CsrA, the carbon storage regulator of Pseudomonas, is an RNA-binding protein that controls translation. The site on it comprised the strand residues L73 to L75 and L128 to R131, the helical residue L134, and the loop residues Q88, P89, W90, D92, Q125 and R136.

Target sequence: MGYLVKNFSSGQSVSITLAEDADCLELAKRMAGTGIRINTIKAKASNARIGFHAPAGLTPKKHYDDHLREGFLALTRKVDEAICITIQPWADPQAALLSLKREGIWVVFFGPHNGGIKLLIQAPQELLVLREELVR

Starting minibinder, 82 residues: MEIKDVYDIKVYENGKYIGDVETYKDLKESLKKTAKKEGVDFENILQEALYDMKKIKSGRRKVYKPNKNGPVKYIIKKKEEQ

Backbone model:
């Protein structure tokens, strides 16, 4: 599993990309199953602690520069709430991995929001980004 | 692959058929239009629609209404595998 737990200031982000040594057949199975989990551990006035749990073959990496692009999905999460990223039910898993290799997944901490945080997420269209409570 | 390869999604407004959703772009555009028209959050209804699509078993269908009191509904059928 690729793990990242870090503090974030507004504008800071995480990219999730294919590792050089990824086993794409196994990774496709894990992405079609449990996928990636992103959870809010703590939320403070100016920063947040956010956890990223990715299957083996994916590498989360923190970035300090602002990374804002058009088309980001905005989701709010309270402490202990999570987001799951899996493969769209209509998408081919290998095509999803190719798109992931090309585009990566980007998660930006936008800022605090009503006792929680606001995240901006960009993922390939072959990936399904859902609030965890819907998936359960 | 596209949505139409796995799903048959028909859009109705006030009971009248108004079109199909064939691609993910079509789904997003349709839901954005519905969100604006019915005063609901686009992000939330996209989340709900995608969840319904994920849950549907082969050969089954679901009705999704973005706003319970609104005029638009999506009839989502997952095609049987061949």

All structures and binding effects described here were inferred by computation, not observed in experiments. In the starting model, binder residues I3, V6, Y7 and Y24 gathered around target W90, while the binder's second helix lay against the strand residues and L134. Each variant was compared with the parent sequence, meaning the best design up to that point.

The first variant carried Y24→K, in the binder's first helix, where the tyrosine had rested against target W90 and Q125. The substitution was predicted to be severely damaging, and the parent was retained. No reliable bound arrangement emerged, so the lysine's contacts were unknown. A flexible, charged chain was probably a poor replacement for a broad ring beside tryptophan.

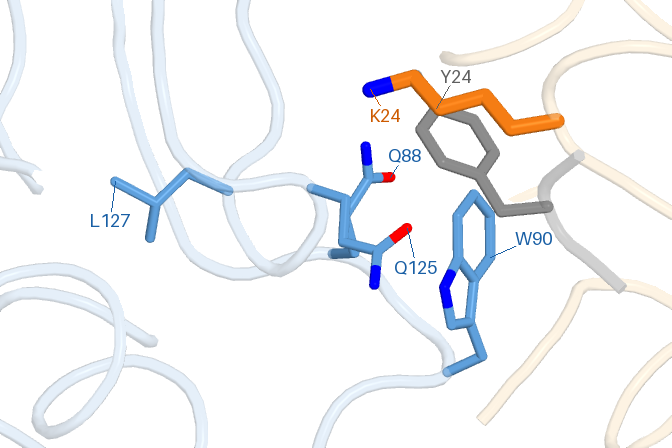
Y24→K near target Q88, W90, Q125 and L127, with the old side chain gray, the new one orange and target residues blue. In every panel, a dashed line is a polar contact in that particular model; the description keeps to bonds found in a majority of the models.

In the second helix, N44→D replaced a binder asparagine that had hydrogen-bonded to target R131. The modelled interaction got stronger, and this variant became the parent. Aspartate formed a salt bridge with the same arginine, presumably adding charge attraction with almost no change in shape.

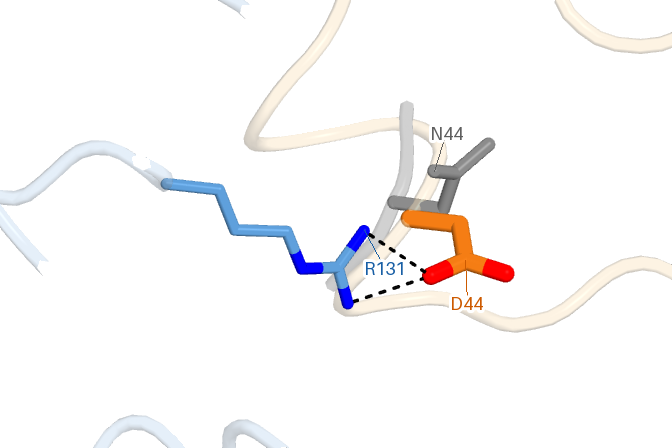
N44→D beside target R131.

One helical turn along, E48→Y altered a binder glutamate that had no persistent contact with the target. This was computed to be highly favorable and was carried forward alongside D44. The tyrosine lay against target L134, and its ring probably covered nonpolar surface that the glutamate had left unused.

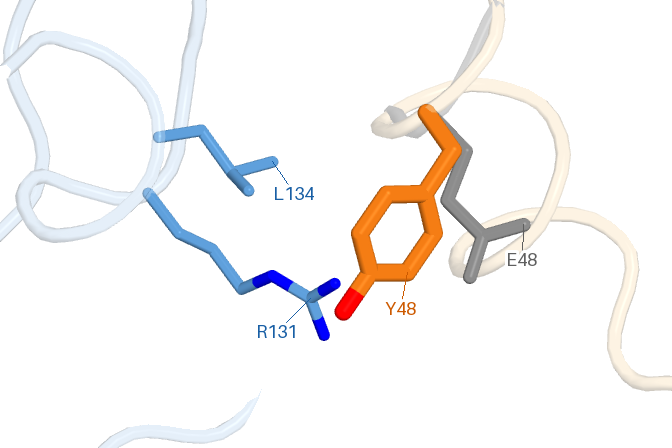
E48→Y with target R131 and L134.

L50→A shortened a second-helix leucine that had sat against target L128. The substitution was expected to hurt binding and was not kept. Alanine only grazed L128 and L130, suggesting that a methyl group was too short to maintain the hydrophobic contact. Binder K55 also came close to target R136, a possible source of repulsion.

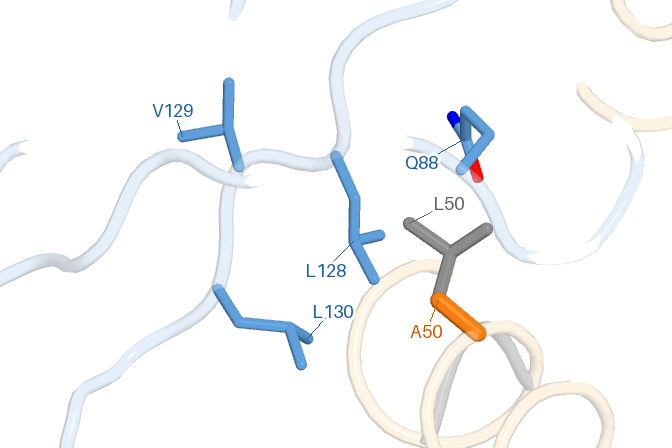
L50→A near target Q88, L128, V129 and L130.

Q47→E placed a charge in the middle of the same helix. In the parent, this glutamine nestled against target L75, L130 and R131 and hydrogen-bonded to the backbone of V129 and R131. The result was computed to be strongly unfavorable, and glutamine stayed. The variant could not be placed on the target with confidence. Although similar in shape, glutamate cannot donate hydrogen bonds as an amide does, and its charge may have been costly to bury among leucines.

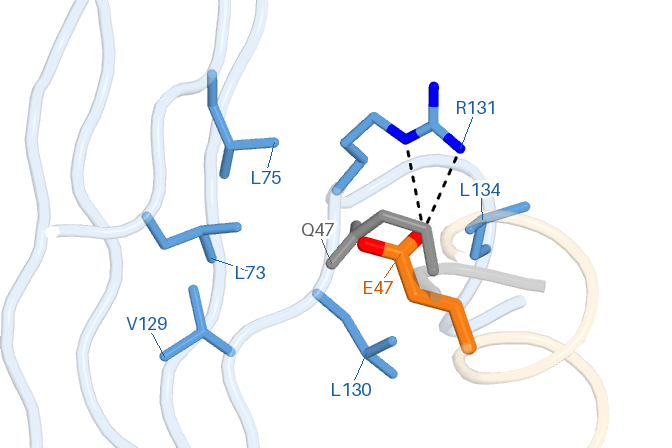
Q47→E with target L73, L75, V129, L130, R131 and L134.

With Y48→T, the binder ring that lay on target L134 gave way to a small polar side chain. The modelled interaction got much weaker, leaving the parent unchanged. Threonine made no lasting contact with the target, apparently lacking the reach and surface to cover the leucine.

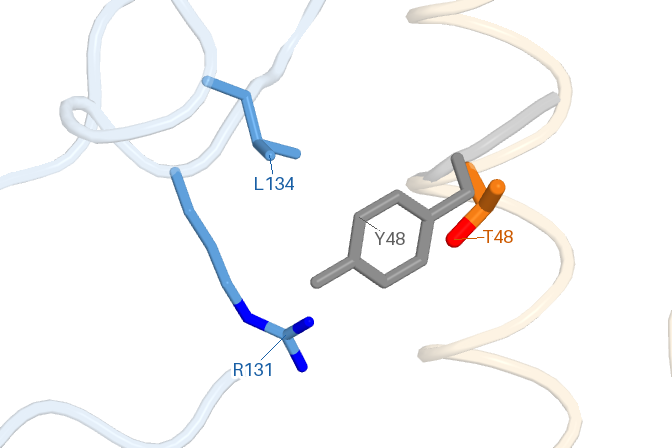
Y48→T near target R131 and L134.

Q47→F exchanged the binder glutamine, with its backbone hydrogen bonds and its contacts to target L75, L130 and R131, for an aromatic residue. It was predicted to be very damaging and was discarded. No dependable model of the complex was obtained. Phenylalanine could not have supplied the amide's hydrogen bonds, and its bulk may also have crowded the site.

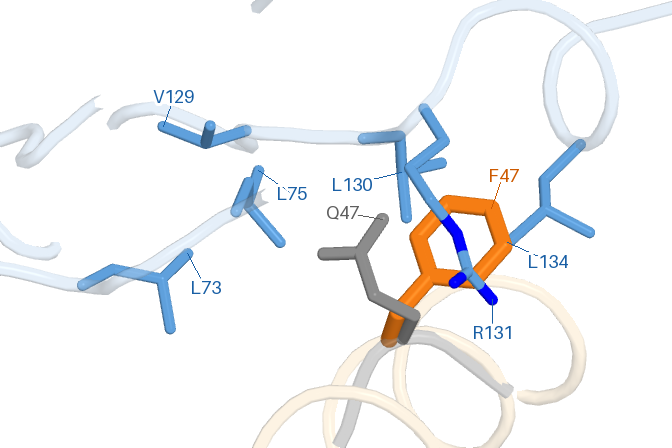
Q47→F laid onto the parent's pose, with target L73, L75, V129, L130, R131 and L134.

Y48→R put a long, positively charged side chain in place of the binder tyrosine on target L134. This was expected to hurt considerably, so tyrosine remained. Arginine still lay against L134, but contacts shifted elsewhere. Binder Q47 lost target L75 and its hydrogen bond to V129, and binder E43 left A74, while binder Q47, L50 and Y51 picked up L134, P89 and V135, respectively. Merely reaching L134 seemed insufficient: a flat ring may have seated the helix better, and a positive charge near target R131 may have added to the cost.

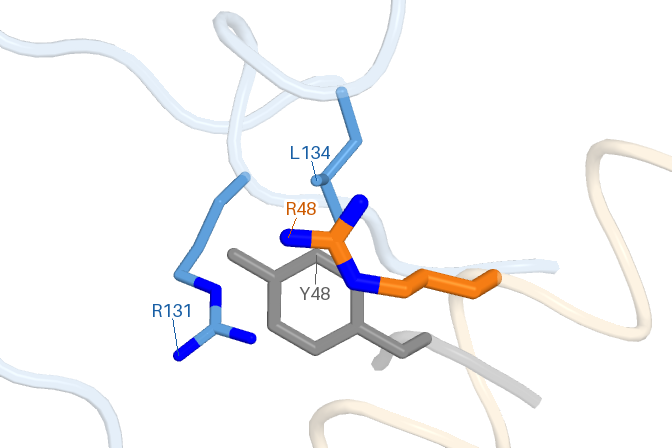
Y48→R alongside target R131 and L134.

Farther along the second helix, K54→L replaced a binder lysine that, in the current parent, only brushed target P89, L128, L130 and V135. The substitution was predicted to be advantageous and joined D44 and Y48 in the parent sequence. Leucine settled against L128, probably because a compact hydrocarbon suited this nonpolar patch better than a chain ending in a charge.

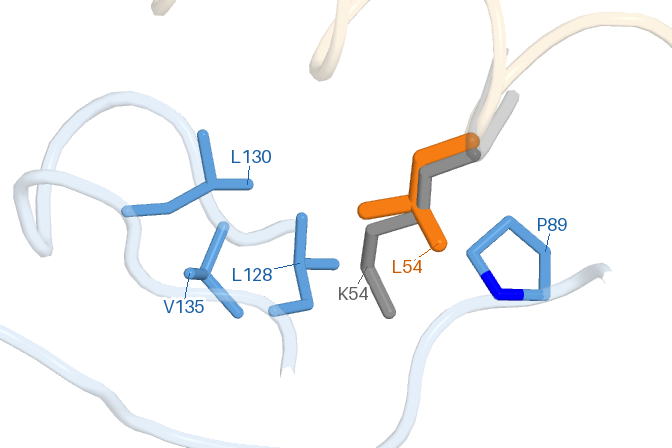
K54→L near target P89, L128, L130 and V135.

Y48→V substituted a small hydrophobic residue for the binder tyrosine covering target L134. It was computed to be markedly unfavorable and was set aside. Valine scarcely reached L134. Binder Q47 gained a hydrogen bond to R131 but no longer packed against that residue or L75, binder E43 lost A74, and binder Y51 and M53 met V135 and P89, respectively. Together with threonine and arginine, valine suggested that neither nonpolar character nor length alone could replace the ring.

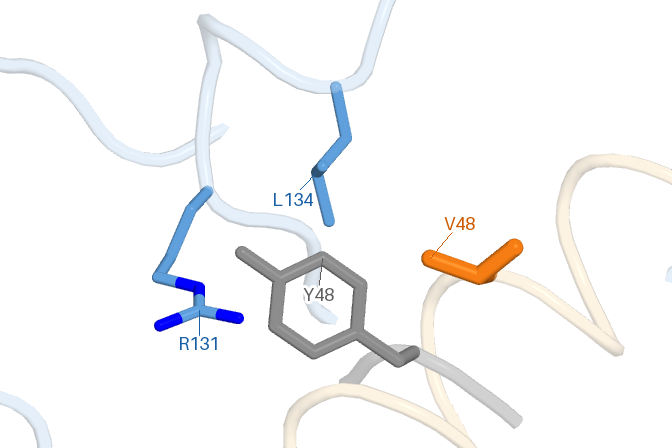
Y48→V with target R131 and L134.

Q47→M offered a flexible, nonpolar chain of similar size to the binder glutamine, which had contacted target L75, L130 and R131 and bonded to the strand backbone. The modelled interaction became far weaker, and the parent stood. Methionine touched the same residues but made no backbone hydrogen bonds. Binder L54 also lost L128, while binder L50 and M53 reached W90. Since the local packing survived, the missing hydrogen bonds were the likeliest explanation.

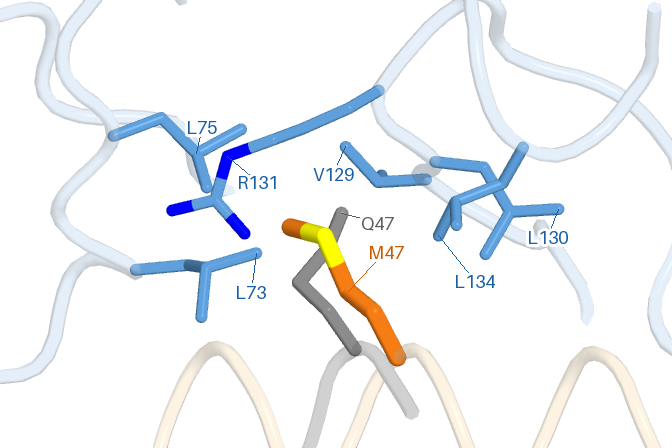
Q47→M among target L73, L75, V129, L130, R131 and L134.

In the binder's N-terminal loop, E2→K reversed the charge of a residue that only skimmed target W90 and Q125. The change was predicted to be tolerated, with no clear gain, and was not adopted. Lysine made only glancing contact with W90, consistent with a peripheral position where charge mattered little.

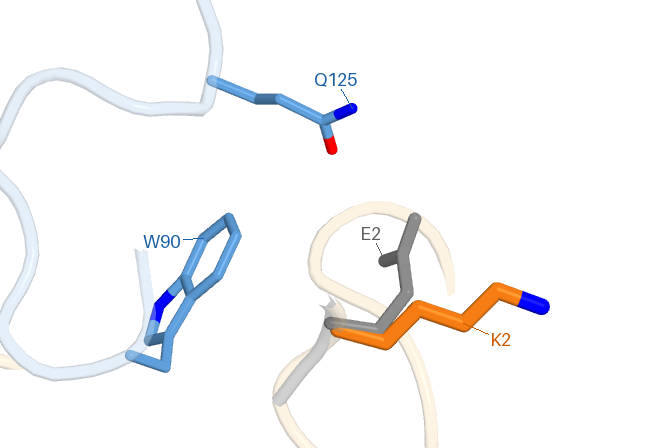
E2→K near target W90 and Q125.

Q47→H introduced a polar ring in place of the binder amide that lay against target L75, L130 and R131 and bonded to the V129 and R131 backbone. It was expected to hurt binding greatly and was rejected. Histidine kept the hydrogen bond to V129 and touched L130 and L134, but lost the bond to R131. Binder E43 came away from L73 and A74, and binder Y24 from Q125, while binder M1, Y48 and L50 met A91, R136 and P89, respectively. The rigid ring apparently could not reproduce glutamine's hydrogen-bonding geometry.

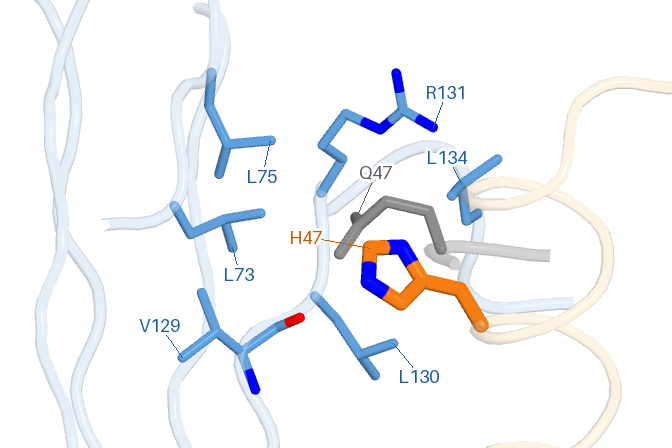
Q47→H with target L73, L75, V129, L130, R131 and L134.

E43→A trimmed a second-helix glutamate that had leaned on target L73 and A74. The effect on binding was computed to be about neutral, and the parent kept its glutamate. Alanine made only faint contact with L73, A74 and L75, implying that the longer side chain and its charge had contributed little overall.

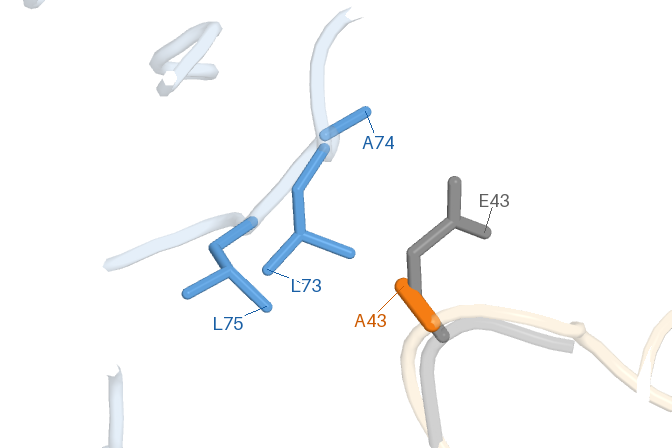
E43→A beside target L73, A74 and L75.

E43→I gave the same binder position, where glutamate touched target L73 and A74, a branched hydrophobic residue. This was predicted to be highly damaging and was not carried forward. Isoleucine contacted L73 but not A74, which hardly explained the result, given that alanine had been tolerated. Branching close to the backbone may have strained the helix or its fit against the strand.

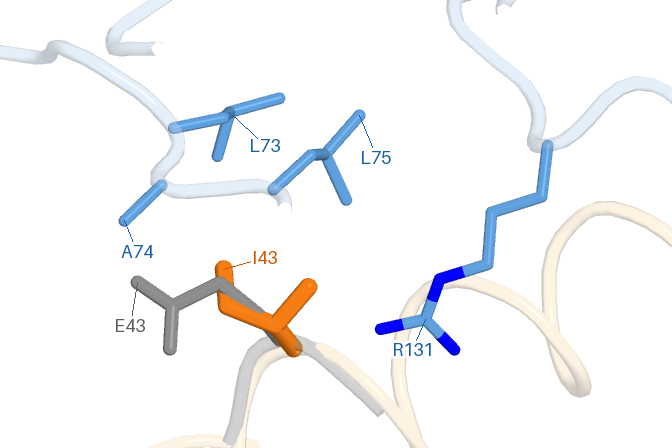
E43→I near target L73, A74, L75 and R131.

Q47→F was then revisited in the parent that now contained L54, again removing the glutamine's contacts with target L75, L130 and R131 and its backbone hydrogen bonds. It was once more computed to be strongly unfavorable, and the parent was retained. The variant again had no trustworthy placement, suggesting that better packing at position 54 could not compensate for the lost amide.

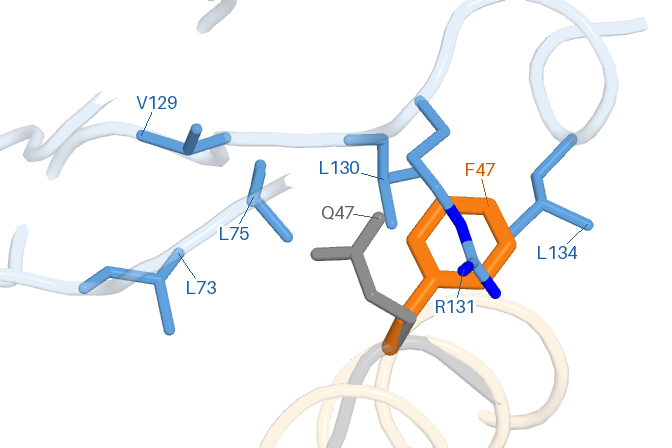
Q47→F laid onto the pose of the L54-containing parent, with target L73, L75, V129, L130, R131 and L134.

The best design overall combined N44→D + E48→Y + K54→L. Its interface was modelled with confidence, and it was predicted to bind far better than the starting minibinder.

Final sequence: MEIKDVYDIKVYENGKYIGDVETYKDLKESLKKTAKKEGVDFEDILQYALYDMLKIKSGRRKVYKPNKNGPVKYIIKKKEEQ

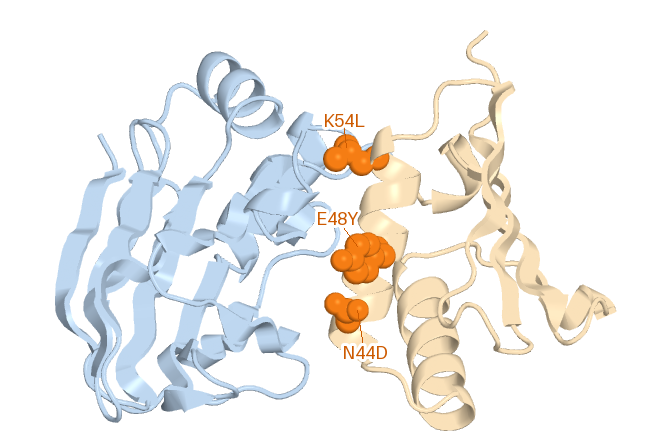
The whole final complex, with the target pale blue, the binder pale orange and the side chains that differ from the start as orange spheres.

The predictions favored a binder helix anchored by glutamine at position 47, hydrogen-bonded to the backbone of target V129 and R131. Around it, they favored aspartate at 44 to pair with target R131, tyrosine at 48 to cover target L134, and leucines at 50 and 54 against target L128. Away from that helix, they favored keeping binder Y24 against target W90 and Q125. Binder I3, V6 and Y7 also contacted W90, and Y51 contacted L134, but these were never varied.

Position 2 tolerated a charge reversal, and position 43 accepted alanine. The substitutions to avoid, on these predictions, were all those tried at 47 (glutamate, phenylalanine, methionine and histidine), small or charged residues at 48, lysine at 24, alanine at 50 and isoleucine at 43.